User: What surface does this antibody Fv cover on its target, a glutaredoxin family protein from a Spirochaetales bacterium?
Target: MSIYEKIPFMQEAGNSTGHEVTVYALSTCGFCKRAIAYLKEKNVAFRYVYVDTLPQDVRQELKTTLRDTFQRSLLYPYLVVDGNQVVTGFVKEKWDELIGITPSGT
Starting Fv: VH: EVQLVESGGGLVQPGGSLRLSCAASGFTISSYRMHWVRQAPGKGLEWVASINPNVGSTYYADSVKGRFTISADTSKNTAYLQMNSLRAEDTAVYYCARDLADGFFAYVLGYWGQGTLVTVSS VL: DIQMTQSPSSLSASVGDRVTITCRASQSIPNLLAWYQQKPGKAPKLLIYSAKNLDSGVPSRFSGSRSGTDFTLTISSLQPEDFATYYCQQNPGNRLTFGQGTKVEIK

Structure prediction before any mutation:
Amino acid sequence: MSIYEKIPFMQEAGNSTGHEVTVYALSTCGFCKRAIAYLKEKNVAFRYVYVDTLPQDVRQELKTTLRDTFQRSLLYPYLVVDGNQVVTGFVKEKWDELIGITPSGT
Amino acid sequence: EVQLVESGGGLVQPGGSLRLSCAASGFTISSYRMHWVRQAPGKGLEWVASINPNVGSTYYADSVKGRFTISADTSKNTAYLQMNSLRAEDTAVYYCARDLADGFFAYVLGYWGQGTLVTVSS
Amino acid sequence: DIQMTQSPSSLSASVGDRVTITCRASQSIPNLLAWYQQKPGKAPKLLIYSAKNLDSGVPSRFSGSRSGTDFTLTISSLQPEDFATYYCQQNPGNRLTFGQGTKVEIK
């Protein structure tokens, strides 16, 4: 069973942007909560998990896998788009671009 | 058991059309990215097209953009490659492939069909 | 677009030899690189994903590594069934790029 099959992602309904959107977050992280609230406000279909709520062995394996795959420090929120592009931290402009969120007034 | 079976290859004249099919079993096609990869005789692998049915996105190699269309029919658990305006350089074995896992390991081609030969010749 | 330069294009080796094949990316990329084996008349088979991870059932004599933009496939002790063509592949921007292939032949 791959590490990703062990992750109890929360699925958020919304409109498809044409991209797969996954957010790794911490339950105690204000930026993470703002990012998740932003995606909900924009009615984006996405999935997320609070990494700090995972069993210790699953949490450690996930952290190792993400770091090794993307060659990036684990800074939360950790956005993965289409399984191959990463943004660390809630950088709204970068999130909009990669996810395919149309800027306000466009 | 995951299986992919291509069909629809054959001999076609330049400027003609063919539709390739990739019949899938052992999984639900709507859950995985599907890909077409071709190999000209004696040559290397060349990616052609990809579809992600979960989000409705498609991607094409520049060499086929505007001429080929990838699609999926979830009711038949089958992916398709519609090839129009065929050229001699499109002659190849066409492989259907699936991602290794749903939602993970993007574009890691874990499962492959046997291939179907398309020959574009007068 | 990112170019993948695979080397060598061919090599001759004997059973038991250590074989090394390299793919160089034209710019820095994530560890989203896969290696495939293809035998004549057969479909490609996944060997390694994410630069270092063996697919299920792949013998441990196969290994993958990375140094900067250079990705390497190593066969520690070549076996008769390993004579094949090997391809690297990556997927920046949802577009797949294969190396040109390395044919491993019997010496």

Expert: It spans the helix bearing Y4, the loop from S16 to E20, the strand residue R47, the stretch from D68 to Q71 and the turn around D82. Structures and outcomes here reflect a model's predictions, not laboratory measurements. Numbering is sequential along each chain; binder residues are marked VH or VL, and unmarked ones are the target's.

User: What does VL N94→T do? This CDR-L3 asparagine hydrogen-bonds to D82 and N84.

Expert: Predicted affinity is lower than for the starting design, which remains the incumbent. Threonine only grazes D82, probably because it lacks the amide's reach.

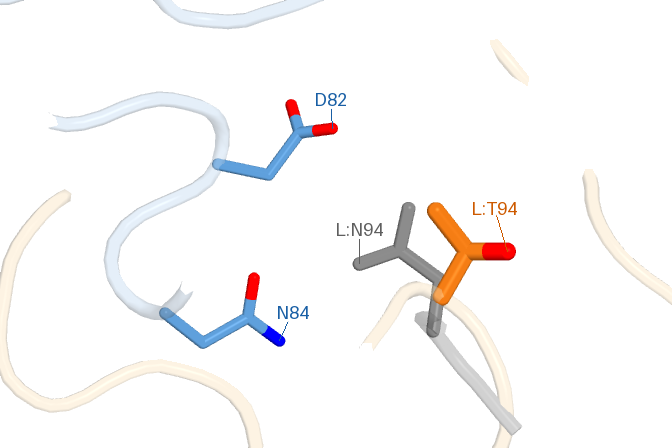
VL N94→T beside D82 and N84, with the old side chain gray, the new one orange and target residues blue. These views use one predicted model apiece and draw its polar contacts as dashes; the text counts only contacts that most of the models share.

User: And VH N54→R, in CDR-H2, where asparagine just brushes E20?

Expert: Computed binding goes up, and this mutant becomes the incumbent. Arginine forms a salt bridge with E20, which apparently outweighs having the like charge of R47 nearby.

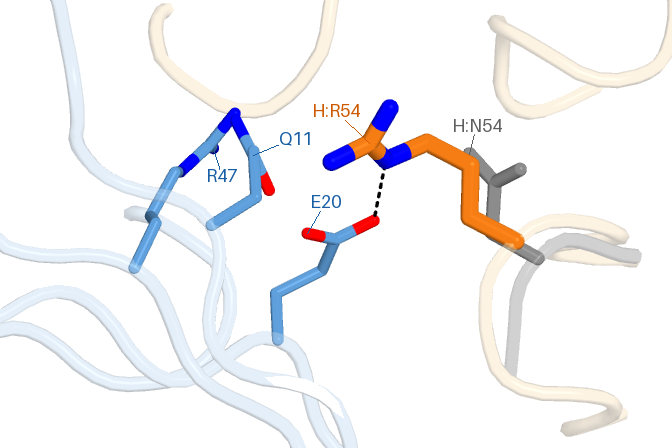
VH N54→R with Q11, E20 and R47.

User: How about VH V55→Y/VH F104→V? The valine rests on G18, H19 and E20, its backbone bonded to S16. The CDR-H3 phenylalanine lies against Y4, F9 and R47.

Expert: This is expected to be a much weaker binder. Tyrosine loses G18, the new valine contacts Y4 and Y24, and both VH N52 and VH R54 let go of E20. Disturbing that polar cluster may be the cost, but neither change can be blamed individually.

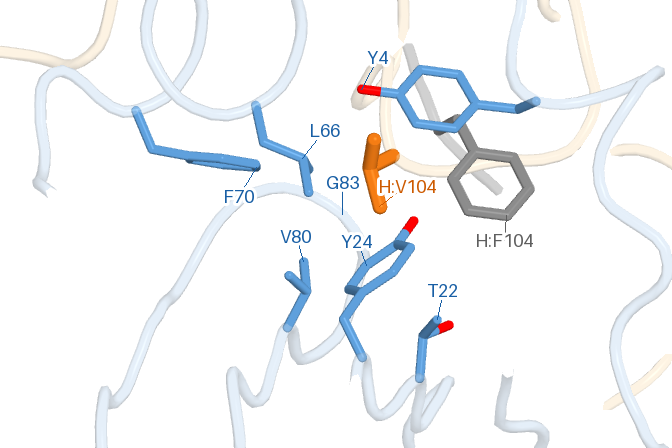
VH F104→V amid Y4, Y24, L66, F70 and V80.

User: What about VH V55→A/VL G93→A? That replaces the same valine and a glycine in faint contact with Q85.

Expert: The calculation disfavors the pair. VH A55 keeps S16, G18 and H19 but no longer reaches E20, while VL A93 only skims N84 and Q85. Lost packing may contribute, as may the acidic VH D102 now sitting near E20.

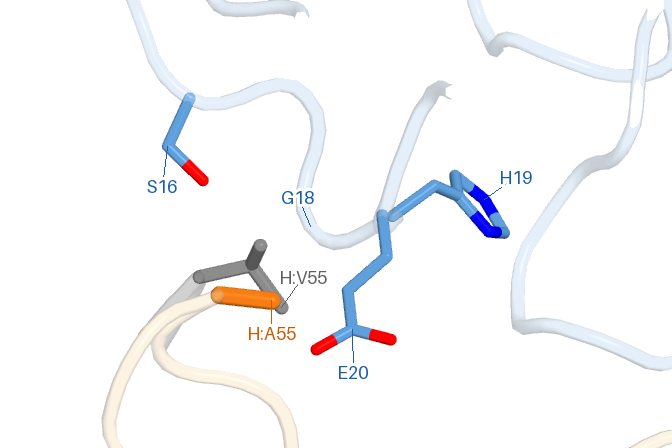
VH V55→A with S16, G18, H19 and E20.

User: Suppose VH F104→L replaces the ring that touches Y4, F9 and R47.

Expert: Predicted affinity is about the same, so the incumbent stays. Leucine keeps Y4 and finds L66, F70 and V80. One set of hydrophobic contacts seems to substitute for another, without needing an aromatic ring.

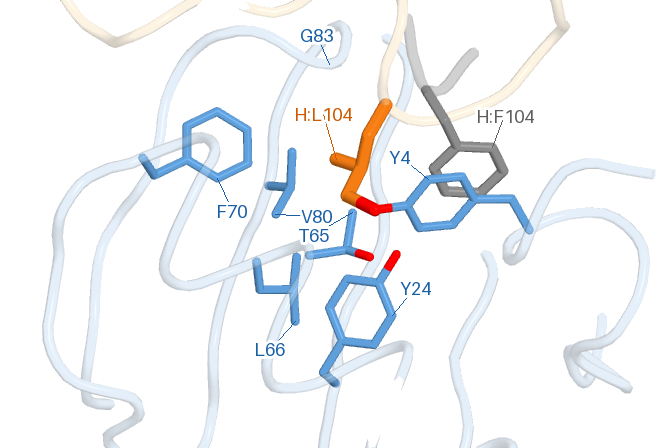
VH F104→L among Y4, L66, F70 and V80.

User: Consider VH N52→D/VL N31→G. The first hydrogen-bonds to E20. The second, in CDR-L1, bonds to the backbones of D68 and T69 and leans on T69.

Expert: Together they are expected to reduce affinity. Aspartate hardly touches E20, the VH R54 salt bridge disappears, and glycine keeps only the backbone bond to T69. Repulsion between acids and the missing VL amide are both plausible causes.

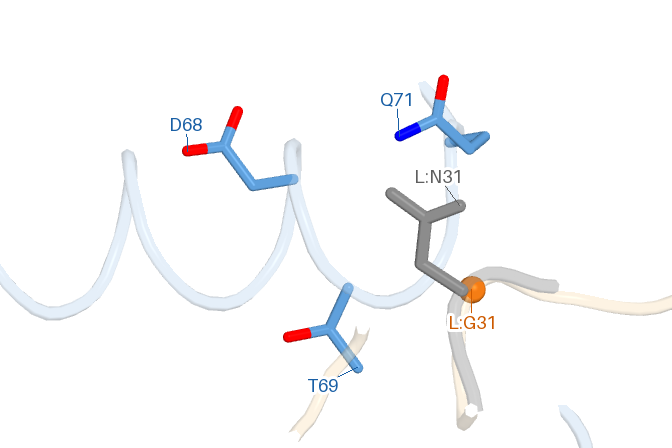
VL N31→G beside D68, T69 and Q71.

User: What happens with VH F105→A, where phenylalanine covers S2 and Y4?

Expert: Computed binding is essentially unchanged, and the change is not kept. Alanine makes no lasting target contact, which suggests the ring contributes little in this design.

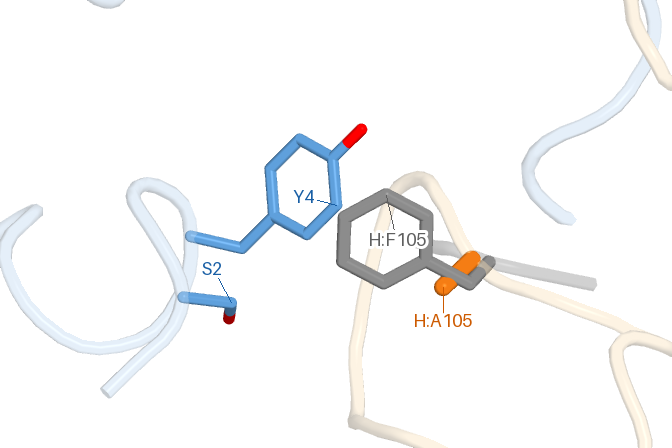
VH F105→A near S2 and Y4.

User: And VH F104→W/VL L32→P? The phenylalanine contacts Y4, F9 and R47, and the leucine sits against T69 and N84.

Expert: Predicted affinity is far lower. The model cannot place the antibody with confidence, so no new contacts can be trusted. Tryptophan could crowd the site, or proline could distort CDR-L1.

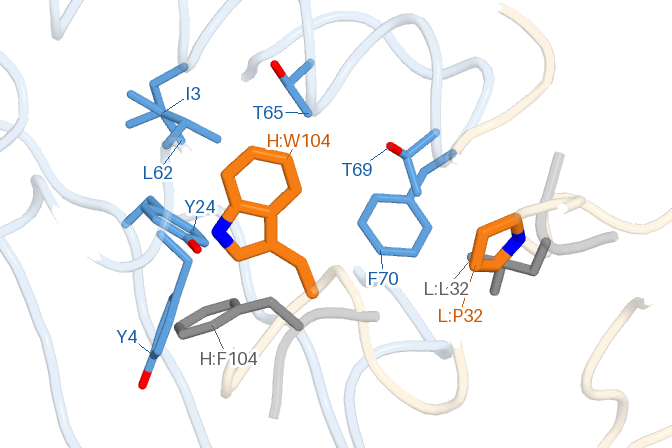
VH F104→W/VL L32→P with Y4, Y24, T65, T69 and F70.

User: How does VH V55→L fare, given valine's packing from G18 to E20 and its backbone bond to S16?

Expert: The mutant is expected to be a weaker binder. Leucine retains H19 and E20 but loses G18 and the S16 bond. Its extra length probably keeps the two loops from settling together.

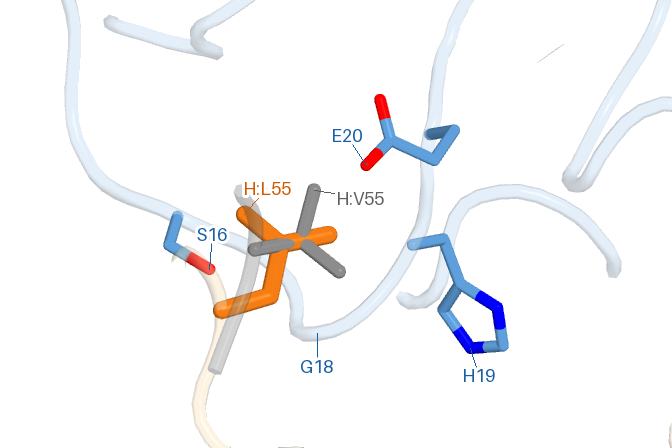
VH V55→L with S16, G18, H19 and E20.

User: Take VH R33→F/VL N31→I. The CDR-H1 arginine hydrogen-bonds to the D82 backbone, and the asparagine holds D68 and T69.

Expert: Computed binding goes down sharply, and no reliable binding orientation emerges. Neither replacement side chain can hydrogen-bond, so polar anchoring presumably suffers in both chains, though their shares cannot be separated.

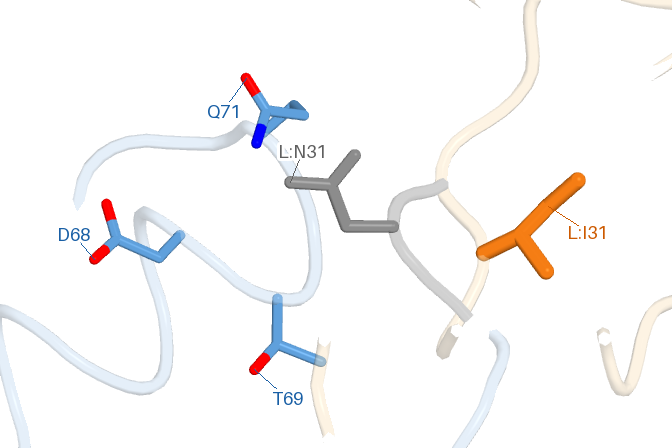
VL N31→I near D68, T69 and Q71.

User: What of VL P30→L, where proline lightly touches T69?

Expert: It is disfavored by the calculation. Leucine merely grazes F70, and across the interface VH N52 loses its bond to E20. The local contacts explain little; proline may help set the shape of CDR-L1.

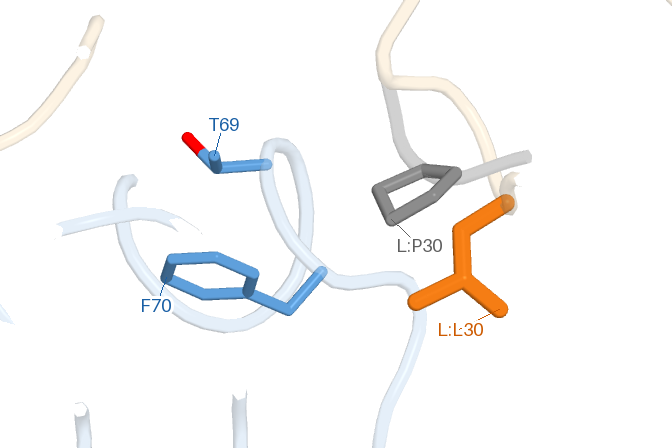
VL P30→L with T69 and F70.

User: And VH V55→A alone, at the valine facing S16, G18, H19 and E20?

Expert: Predicted affinity is lower. Alanine again misses E20, so this change carries a cost even without VL G93→A. With leucine also disfavored, valine's intermediate size appears to fit this loop.

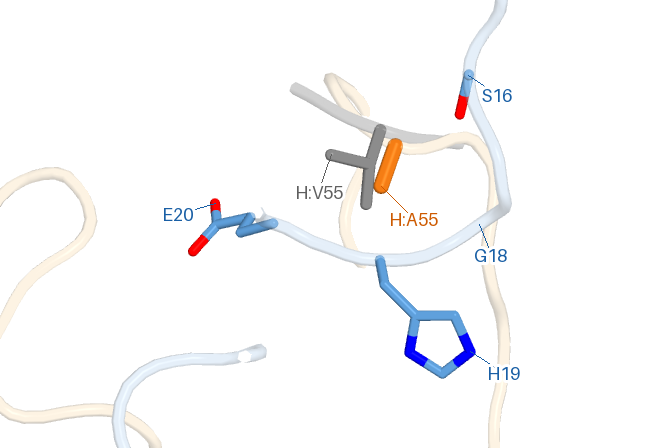
VH V55→A against S16, G18, H19 and E20.

User: What about VH G103→S/VL G93→S? The VH glycine brushes R47 and G83, and the VL glycine brushes Q85.

Expert: The pair is expected to enhance affinity and joins VH R54 in the incumbent. VH S103 only skims E20 and R47, VL S93 skims N84 and Q85, and VL L32 gains F70. These contacts hardly explain the result. Replacing glycine may steady either loop, but neither serine is tested alone.

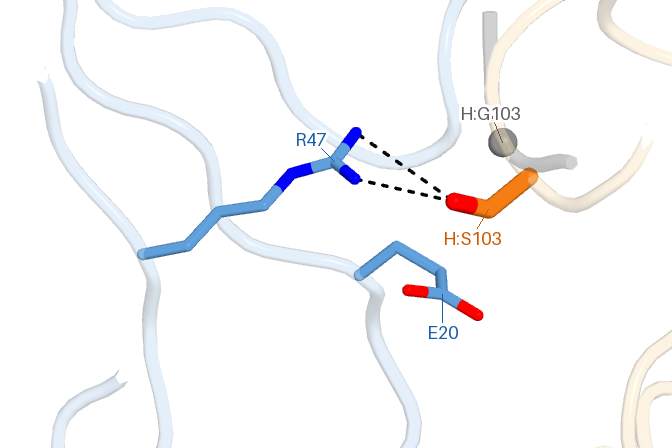
VH G103→S with E20 and R47.

User: Then VH F104→M/VL P92→F? The phenylalanine still meets Y4, F9 and R47, while the proline barely reaches N84 and Q85.

Expert: This mutant is expected to be a stronger binder, and both changes are carried forward. Methionine lies against the helix at T65 and L66. VL F92 packs against Q85 and makes backbone hydrogen bonds to N84 and Q85. VL S50 gains a bond to T69, although VH N52 loses E20. Flexible hydrophobic packing and an amide NH that proline lacks could each help, so the credit belongs to the pair.

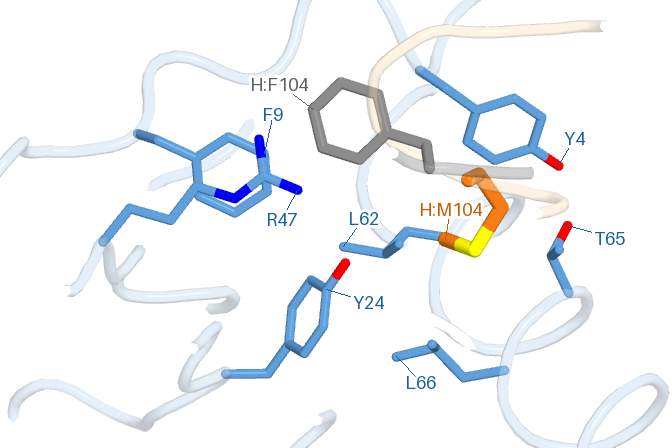
VH F104→M with Y4, F9, R47, T65 and L66.

User: How does VL P30→N compare, now that proline rests on F70 and Q71?

Expert: Computed binding goes down. Asparagine keeps F70 but loses Q71, and packing of VL R66 on Q71 and VL F92 on Q85 also disappears. Since leucine was disfavored too, proline's rigidity may be what matters.

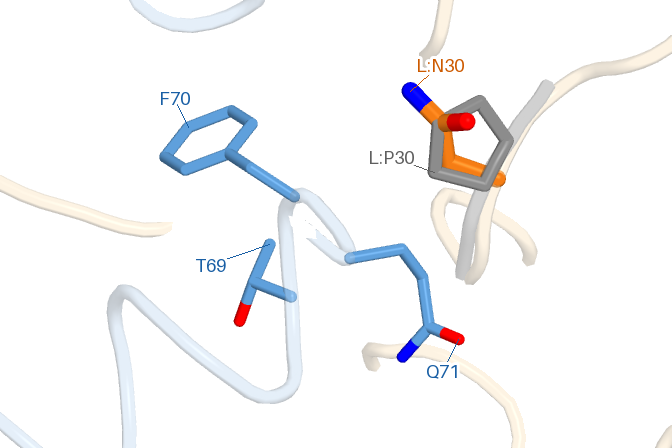
VL P30→N beside T69, F70 and Q71.

User: And VH D99→E/VL N91→Y? The aspartate has no stable target contact, and the asparagine grazes N84.

Expert: Predicted affinity holds roughly level, so the incumbent stands. Glutamate also stays clear of the target, and tyrosine bonds to N84 through its backbone. VH R33 switches its salt bridge from E20 to D82, and VH M104 loses T65. The gains and losses seem to cancel.

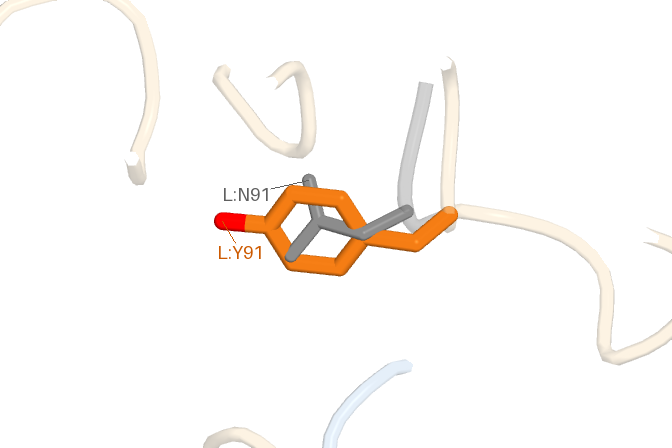
VL N91→Y, with no target residue close enough to be drawn.

User: Which design is best overall?

Expert: The one carrying VH N54→R/VH G103→S/VH F104→M/VL P92→F/VL G93→S. Its predicted affinity is far higher than the starting design's, and its interface is modelled with confidence.
Final Fv: VH: EVQLVESGGGLVQPGGSLRLSCAASGFTISSYRMHWVRQAPGKGLEWVASINPRVGSTYYADSVKGRFTISADTSKNTAYLQMNSLRAEDTAVYYCARDLADSMFAYVLGYWGQGTLVTVSS VL: DIQMTQSPSSLSASVGDRVTITCRASQSIPNLLAWYQQKPGKAPKLLIYSAKNLDSGVPSRFSGSRSGTDFTLTISSLQPEDFATYYCQQNFSNRLTFGQGTKVEIK

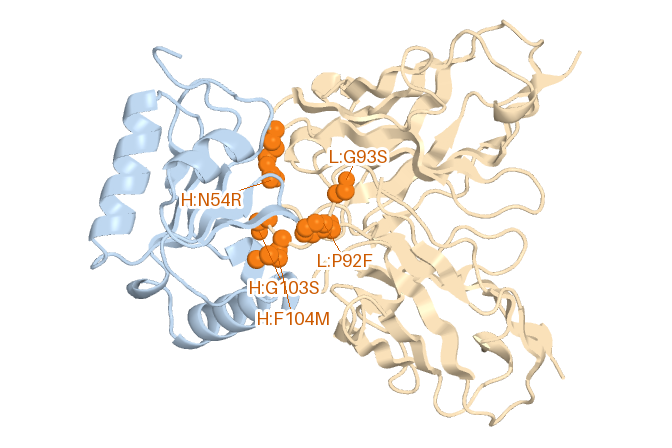
The whole final complex, with the target pale blue, the binder pale orange and side chains that differ from the start as orange spheres.

User: So what does this target want from a binder?

Expert: The predictions favor positive charge at E20, supplied by VH R54 and VH R33, which also bonds to the D82 backbone. They favor valine at VH 55, against the loop from S16 to E20. Facing D82, N84 and Q85, they favor an amide at VL 94, and the best design adds backbone bonds and packing from VL F92.

The stretch from D68 to Q71 is held by rigid VL P30, polar VL N31 and hydrophobic VL L32. At VH 104, phenylalanine and leucine are comparable, while methionine reaches T65 and L66 in a favored pair. Serines at VH 103 and VL 93 are likewise supported only together.

The calculation argues against smaller or larger side chains at VH 55, threonine at VL 94, and leucine or asparagine at VL 30. On evidence from paired changes only, it also disfavors an acid at VH 52, removing the polar side chains of VH R33 and VL N31, and combining tryptophan at VH 104 with proline at VL 32.